Nanobody variants against UPF0102 protein Maqu_2464

The site on UPF0102 protein Maqu_2464 mixes aliphatic and aromatic side chains with arginines and small polar groups, spread over helix, strand and loops. A binder has to cover the nonpolar surface without taking water away from polar groups that it cannot pair. Every structure and binding outcome here is computed, and none has been measured.

Target sequence: MAREGSRKLGQHYEGVAARYLESKGIRIIERNVHNRGGEIDLIGMDAEALVFFEVRFRADGALVDPISSVSAVKQQRLVRAASFYLHRHGLWDRVSRIDVIGITPGHSSKYRIQWIKNAIQAD

Starting nanobody (VHH) sequence: QVQLQESGGGLVQAGGSLRLSCAASGFTGIIFLSGWYRQAPGKEREFVAAIFIGGYAIYADSVKGRFTISRDNAKNTVYLQMNSLKPEDTAVYYCAALAIVGGLLYYYWGQGTQVTVSS

Here is the predicted structure of the unmutated complex.
Amino acid sequence: MAREGSRKLGQHYEGVAARYLESKGIRIIERNVHNRGGEIDLIGMDAEALVFFEVRFRADGALVDPISSVSAVKQQRLVRAASFYLHRHGLWDRVSRIDVIGITPGHSSKYRIQWIKNAIQAD
Amino acid sequence: QVQLQESGGGLVQAGGSLRLSCAASGFTGIIFLSGWYRQAPGKEREFVAAIFIGGYAIYADSVKGRFTISRDNAKNTVYLQMNSLKPEDTAVYYCAALAIVGGLLYYYWGQGTQVTVSS
């Protein structure tokens, strides 16, 4: 069974993700948020929606599986961190979601980027 | 529709105990977090405690060791056991839930229940 991206991302890969997301029309508003619920790599606006981004790098080139992209433990940490952010900023009436940005080595030293929207699914 | 209904508030002397309940109904998604916030007169609403779907609980520093959050899945109810109450615990206590429906996060609030701790 292939090991999924439980590795710790550096600021470099978060920067790659931020530039990619901006090129896709996301307005990045915060990076590396730490609160009582945990860490959030990036936070941005997709039109009216507030999006919490988890950035993952896979050196082995494996694509991020949308169904198994976030373990149950990681899901709980992300939801905790997001809930505290919404509370702190009074944003609990705003539509929000959690997305995953998967980064793998690409051709000629470029990166391949996979954007998985709504990465935390009920059921 | 989605409803969170608090109960168990009241007047208690300092050092006493109360147990708050929050019954959830009408949810079509998964509740990932249930919790308690409180608001004293003239103050901002502040976090008290939360319990996540896997049973992990977190507490504000001011209540750690005195308050315990728990969940009864059979009754779809979340509890806040409040022991060693102090006058500064006086507030309206609000139940809150974070649910995910169709991949989106929704934050729901109850109506609040008054807790008054007399010295």

Numbering runs sequentially along each chain and follows no antibody scheme. Every substitution is in the binder, and each variant is compared with the parent, the best design up to that point.

The CDR1 substitution p.Phe32Asp is predicted to weaken binding. The parent's Phe32 rests against target Val79 and Ile120, while the variant has no reliable placement on the target. A carboxylate is probably costly to bury beside these aliphatic side chains. The starting design stays the parent.

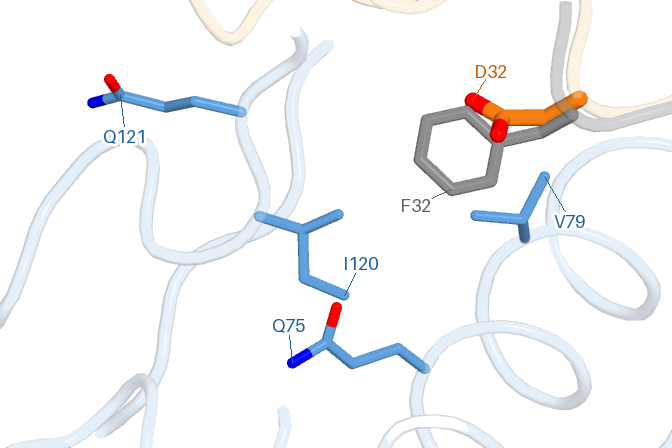
Close-up of p.Phe32Asp with target Val79 and Ile120, showing the old side chain in gray, the new one in orange and target residues in blue. Each close-up shows one of several predicted models, with close polar atoms joined by dashes; some don't hold up in repeat predictions, and the text doesn't count them.

In CDR3, p.Gly103Ser ranks lower. Gly103 only grazes target Arg97, Asn118, Ile120 and Gln121, yet with serine the binding geometry becomes uncertain. Such light contacts do not explain the result, though the loop may need glycine's small size or backbone freedom.

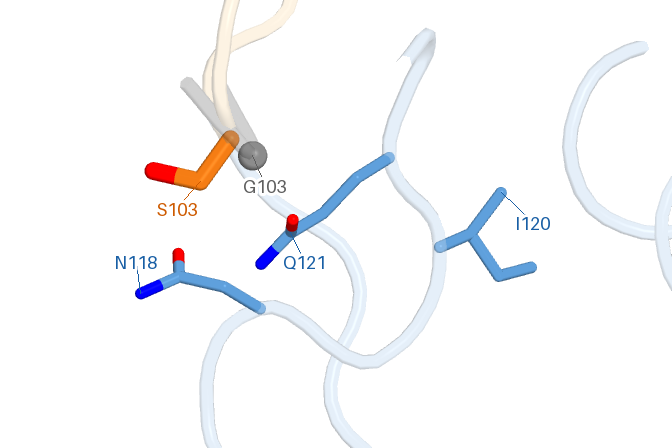
The p.Gly103Ser substitution beside target Asn118, Ile120 and Gln121.

With p.Leu105Tyr, also in CDR3, predicted binding is reduced. Leu105 lies along target Ser96, Arg97 and Ile98, and its backbone hydrogen-bonds to that of Ser96. The tyrosine variant yields no dependable complex. A longer, rigid side chain may not fit where the two backbones approach so closely.

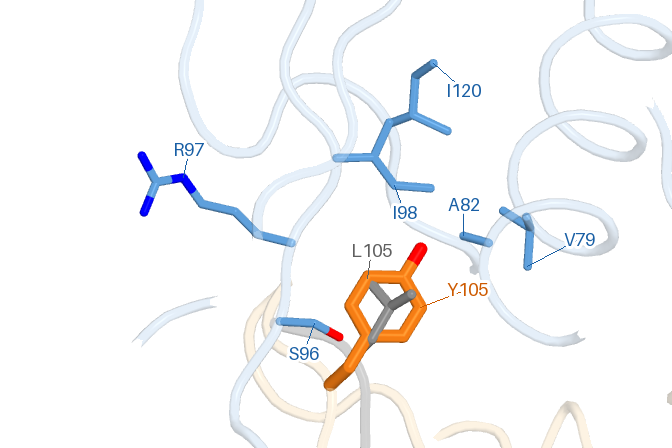
The p.Leu105Tyr substitution with target Ala82, Ser96, Arg97 and Ile98.

At the same position, p.Leu105His is predicted to bind more weakly. Leucine's fit around target Ser96 again gives way to an uncertain arrangement. Histidine is smaller than tyrosine, so a flat shape or a polar group may matter as well as bulk. Leu105 is kept.

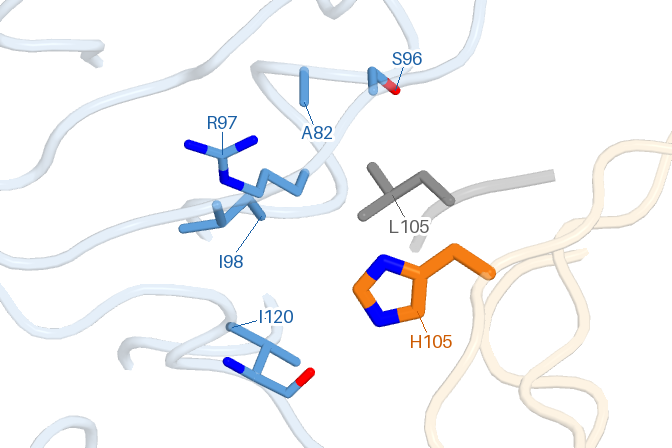
The p.Leu105His variant laid onto the parent's pose, with target Ser96, Arg97 and Ile98.

Changing CDR1 and CDR3 together in p.Phe32Trp + p.Ile100Leu makes the modelled interaction weaker. Both original side chains touch target Ile120, and Phe32 also meets target Val79. The variant cannot be placed with confidence. The larger ring or the shifted branch point could disturb this shared patch, but their effects cannot be separated.

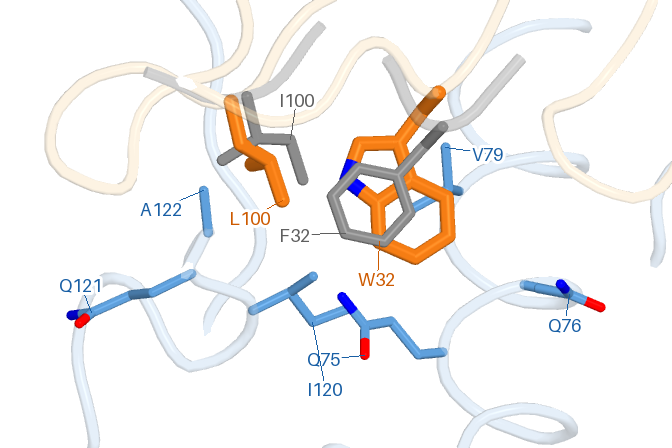
The p.Phe32Trp + p.Ile100Leu pair with target Val79, Ile120 and Ala122.

The variant p.Ile30Ala + p.Gly103Asp ranks below the parent. Alanine shortens a CDR1 side chain that leans on target Ala122, while aspartate adds bulk and charge where CDR3 skims target Asn118, Ile120 and Gln121. No trustworthy binding mode emerges. The result agrees with that for serine at binder position 103, although either substitution could be responsible.

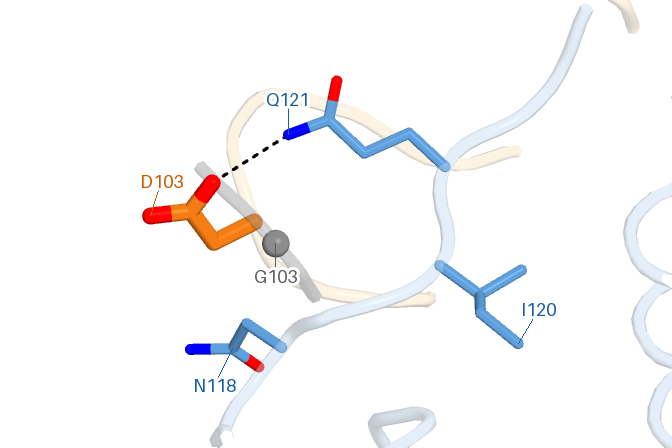
The p.Gly103Asp substitution near target Asn118, Ile120 and Gln121.

Predicted binding is reduced by p.Phe32Leu. Leucine keeps the nonpolar character of the ring that meets target Val79 and Ile120, but the complex is no longer well defined. Hydrophobicity alone is apparently not enough at this CDR1 position.

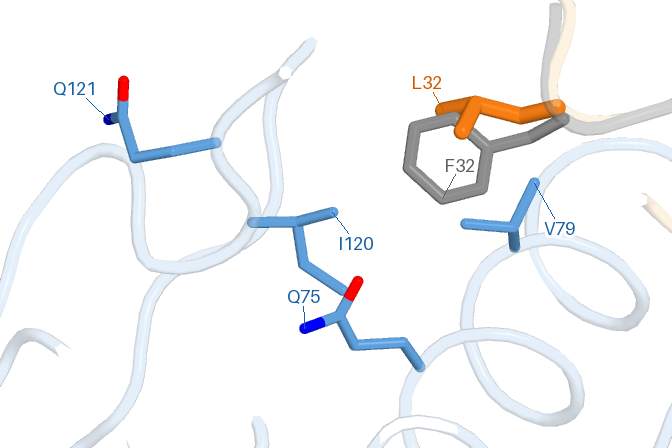
The p.Phe32Leu variant superimposed on the parent's pose, with target Val79 and Ile120.

In CDR2, p.Ile53Gly is predicted to weaken binding. Ile53 sits against target Gln76, and without that side chain the nanobody's position is in doubt. Lost packing and a more flexible loop are both plausible causes.

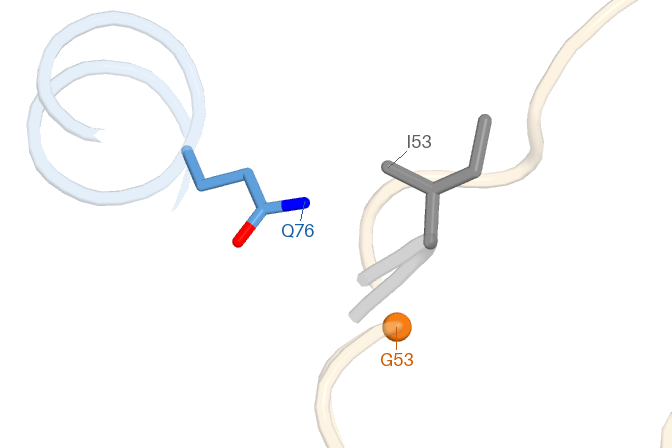
The p.Ile53Gly substitution next to target Gln76.

The modelled interaction gets weaker with p.Leu98Ile, near the start of CDR3. Leu98 makes only glancing contact with target Val79 and Ser83, and its isomer gives no convincing complex. The contacts offer little explanation, though branching next to the backbone could alter the loop. The starting design is still the parent.

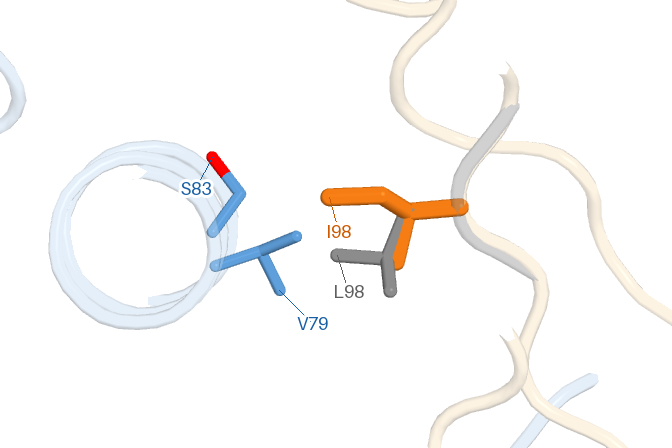
The p.Leu98Ile variant laid onto the parent's pose, with target Val79 and Ser83.

The variant p.Phe32Asn + p.Phe52Glu, spanning CDR1 and CDR2, is predicted to bind far more tightly. Where Phe52 simply lay against target Arg80, Glu52 forms a salt bridge with it and also contacts target Gln76. Asn32 just brushes target Val79 and Ala122, in place of the ring's packing on Val79 and Ile120. Elsewhere, binder Leu33, Tyr107 and Trp109 gain contacts with target Arg80, Ser83 and His87, respectively, while binder Ile30 and Ile53 leave target Ala122 and Gln76. The charge pair may help, and a small neutral residue at position 32 may let the nanobody settle differently, but this variant does not separate the two. It becomes the parent.

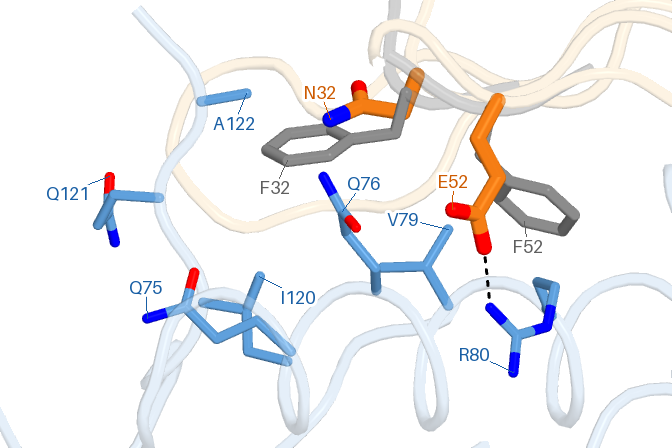
The p.Phe32Asn + p.Phe52Glu pair with target Gln76, Val79, Arg80 and Ala122.

Adding p.Tyr106Ser in CDR3 improves predicted binding. Tyr106 has no consistent contact with the target, and Ser106 only just reaches target Arg94, but the nanobody shifts on the site. Binder Leu33 moves from target Arg80 to His87. In the binder's framework, Tyr37 moves from target His87 to Trp92, and Phe47 from target Arg36 to His87. The benefit probably comes from this repositioning, which removal of a bulky ring may allow. Ser106 is carried forward.

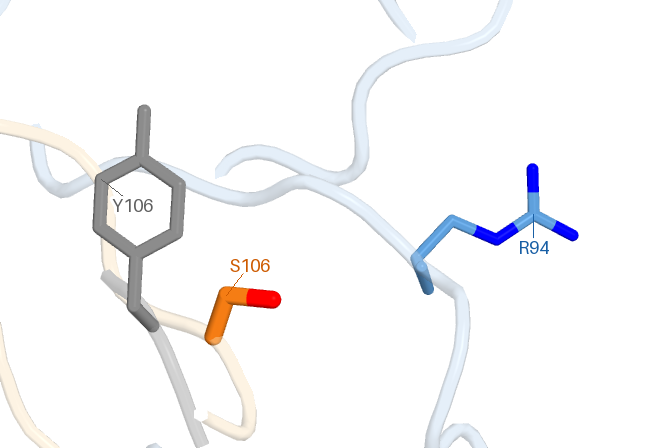
The p.Tyr106Ser substitution beside target Arg94.

The variant p.Glu52Phe, which restores the original CDR2 residue, ranks higher. In the shifted parent, Glu52 forms salt bridges with target Arg36 and Arg80 and lies against Arg36 and Phe84. Phenylalanine gives up the charge pairs and nestles against target Ser83, Phe84 and His87, and binder Tyr56 also gains contact with Phe84. Aromatic packing seems worth more here than salt bridges, which must repay the cost of desolvating their charges. This variant becomes the parent, retaining Asn32 and Ser106.

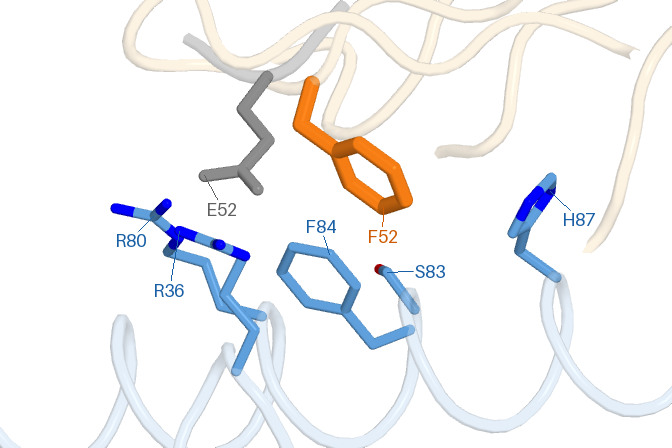
The p.Glu52Phe substitution among target Arg36, Arg80, Ser83, Phe84 and His87.

With p.Phe52Tyr, the modelled interaction gets weaker. Tyrosine keeps the contact with target Phe84 but loses Ser83 and His87, and binder Tyr56 comes away from Phe84. The added hydroxyl probably needs room or a hydrogen-bond partner and so displaces the ring. Phe52 stays.

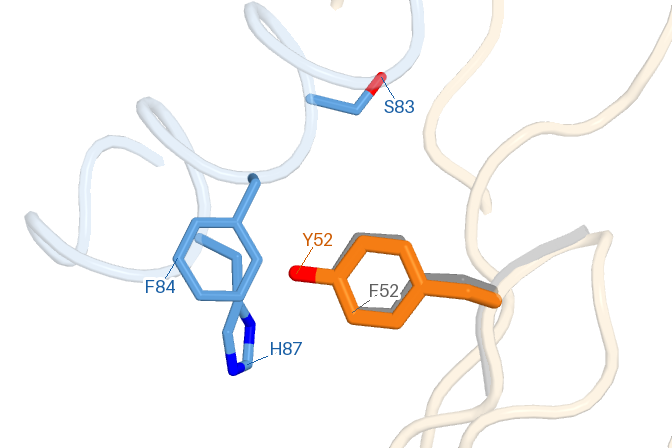
The p.Phe52Tyr substitution with target Ser83, Phe84 and His87.

Combining CDR2 and CDR3 changes in p.Tyr56Arg + p.Leu98Pro greatly reduces predicted binding. Tyr56 touches target Arg36 and Phe84, whereas Arg56 keeps only Arg36, a residue of like charge. Leu98 now packs against target Ser83 and Leu86, and proline keeps only Ser83. Binder Phe52 trades target His87 for Arg36, while binder Asn32 and Leu33 pick up target Arg80 and Ser83, respectively. Charge repulsion, lost nonpolar packing and proline's backbone constraint could each contribute. Neither substitution is kept.

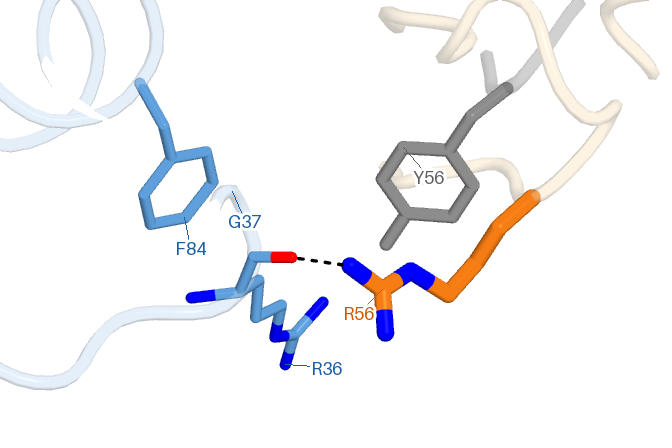
The p.Tyr56Arg substitution with target Arg36, Gly37 and Phe84.

The CDR3 variant p.Leu105Asn is predicted to bind much more weakly. In this parent, Leu105 fits against target Ala82 and Leu86 while its backbone hydrogen-bonds to target Ser96. With asparagine, no reliable complex is found. Together with the tyrosine and histidine results, this suggests that an aliphatic side chain holds this stretch of backbone against the target strand.

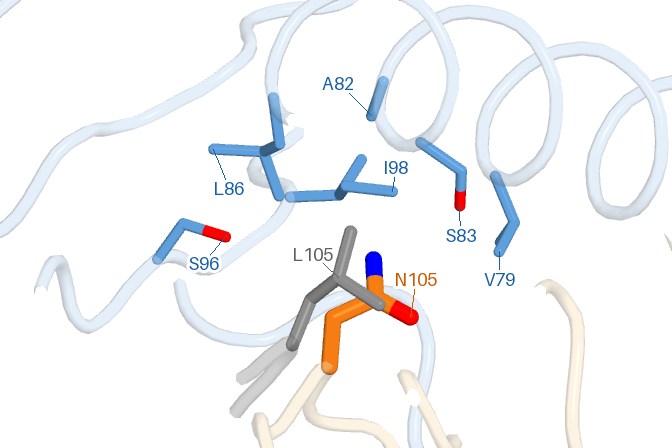
The p.Leu105Asn variant overlaid on the parent's pose, with target Ala82, Leu86 and Ser96.

Predicted binding is essentially unchanged by p.Phe52Ile + p.Tyr56Trp in CDR2. Ile52 keeps target Phe84 and exchanges Ser83 and His87 for Arg80. Trp56 keeps target Arg36 but loses Phe84, which binder Ile58 now contacts. The redistributed nonpolar packing appears to make up for what is lost, and the parent is retained.

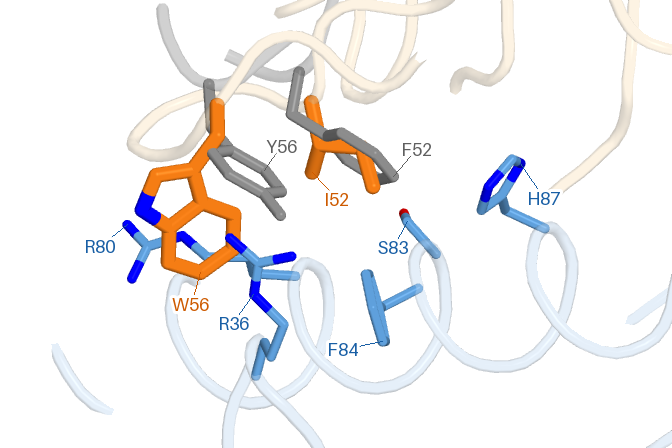
The p.Phe52Ile + p.Tyr56Trp pair with target Arg36, Arg80, Phe84 and His87.

The best design of the series differs from the start by p.Phe32Asn + p.Tyr106Ser, since position 52 has returned to phenylalanine. It ranks far higher than the start, and its interface is predicted with confidence.

Final sequence: QVQLQESGGGLVQAGGSLRLSCAASGFTGIINLSGWYRQAPGKEREFVAAIFIGGYAIYADSVKGRFTISRDNAKNTVYLQMNSLKPEDTAVYYCAALAIVGGLLSYYWGQGTQVTVSS

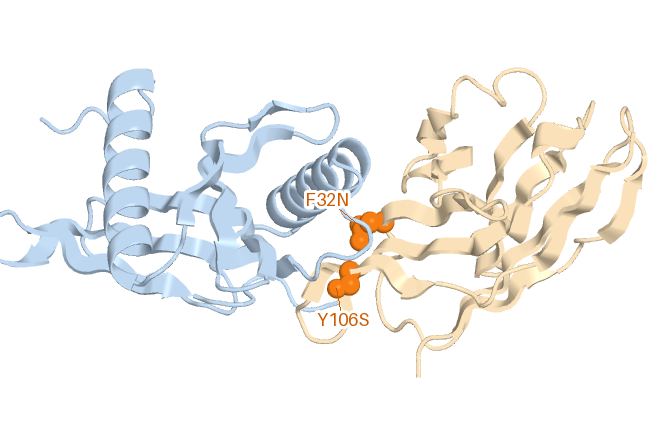
The whole final complex, with the target in pale blue, the binder in pale orange and the side chains that differ from the start as orange spheres.

The predictions favor a binder that covers the target's helical face and neighboring loops with nonpolar side chains while pairing its backbone with the target strand. In CDR3, Leu105 does both, packing against target Ala82 and Leu86 and hydrogen-bonding to Ser96. Other aliphatic binder residues surround it: Leu98 on target Ser83 and Leu86, Ile100 on target Val79 and Ile120 through Ala122, and Leu104 on target Val95. Binder Tyr37, Tyr107 and Trp109 gather around target Trp92, and binder Leu33 and Phe47 meet target His87, although no variant tests these positions or Leu104.

In CDR2, the predictions favor hydrophobic cover for target Phe84, supplied by binder Phe52 and Tyr56 or about equally by isoleucine and tryptophan together. They also favor the combination of small, neutral polar residues at binder positions 32 and 106, probably for the way it lets the nanobody sit. The substitutions to avoid are a polar or aromatic residue at binder position 105, glutamate or tyrosine at 52 in the final pose, and arginine at 56 combined with proline at 98. In the starting background, the predictions also disfavor aspartate or leucine at 32, glycine at 53, isoleucine at 98 and serine in place of Gly103.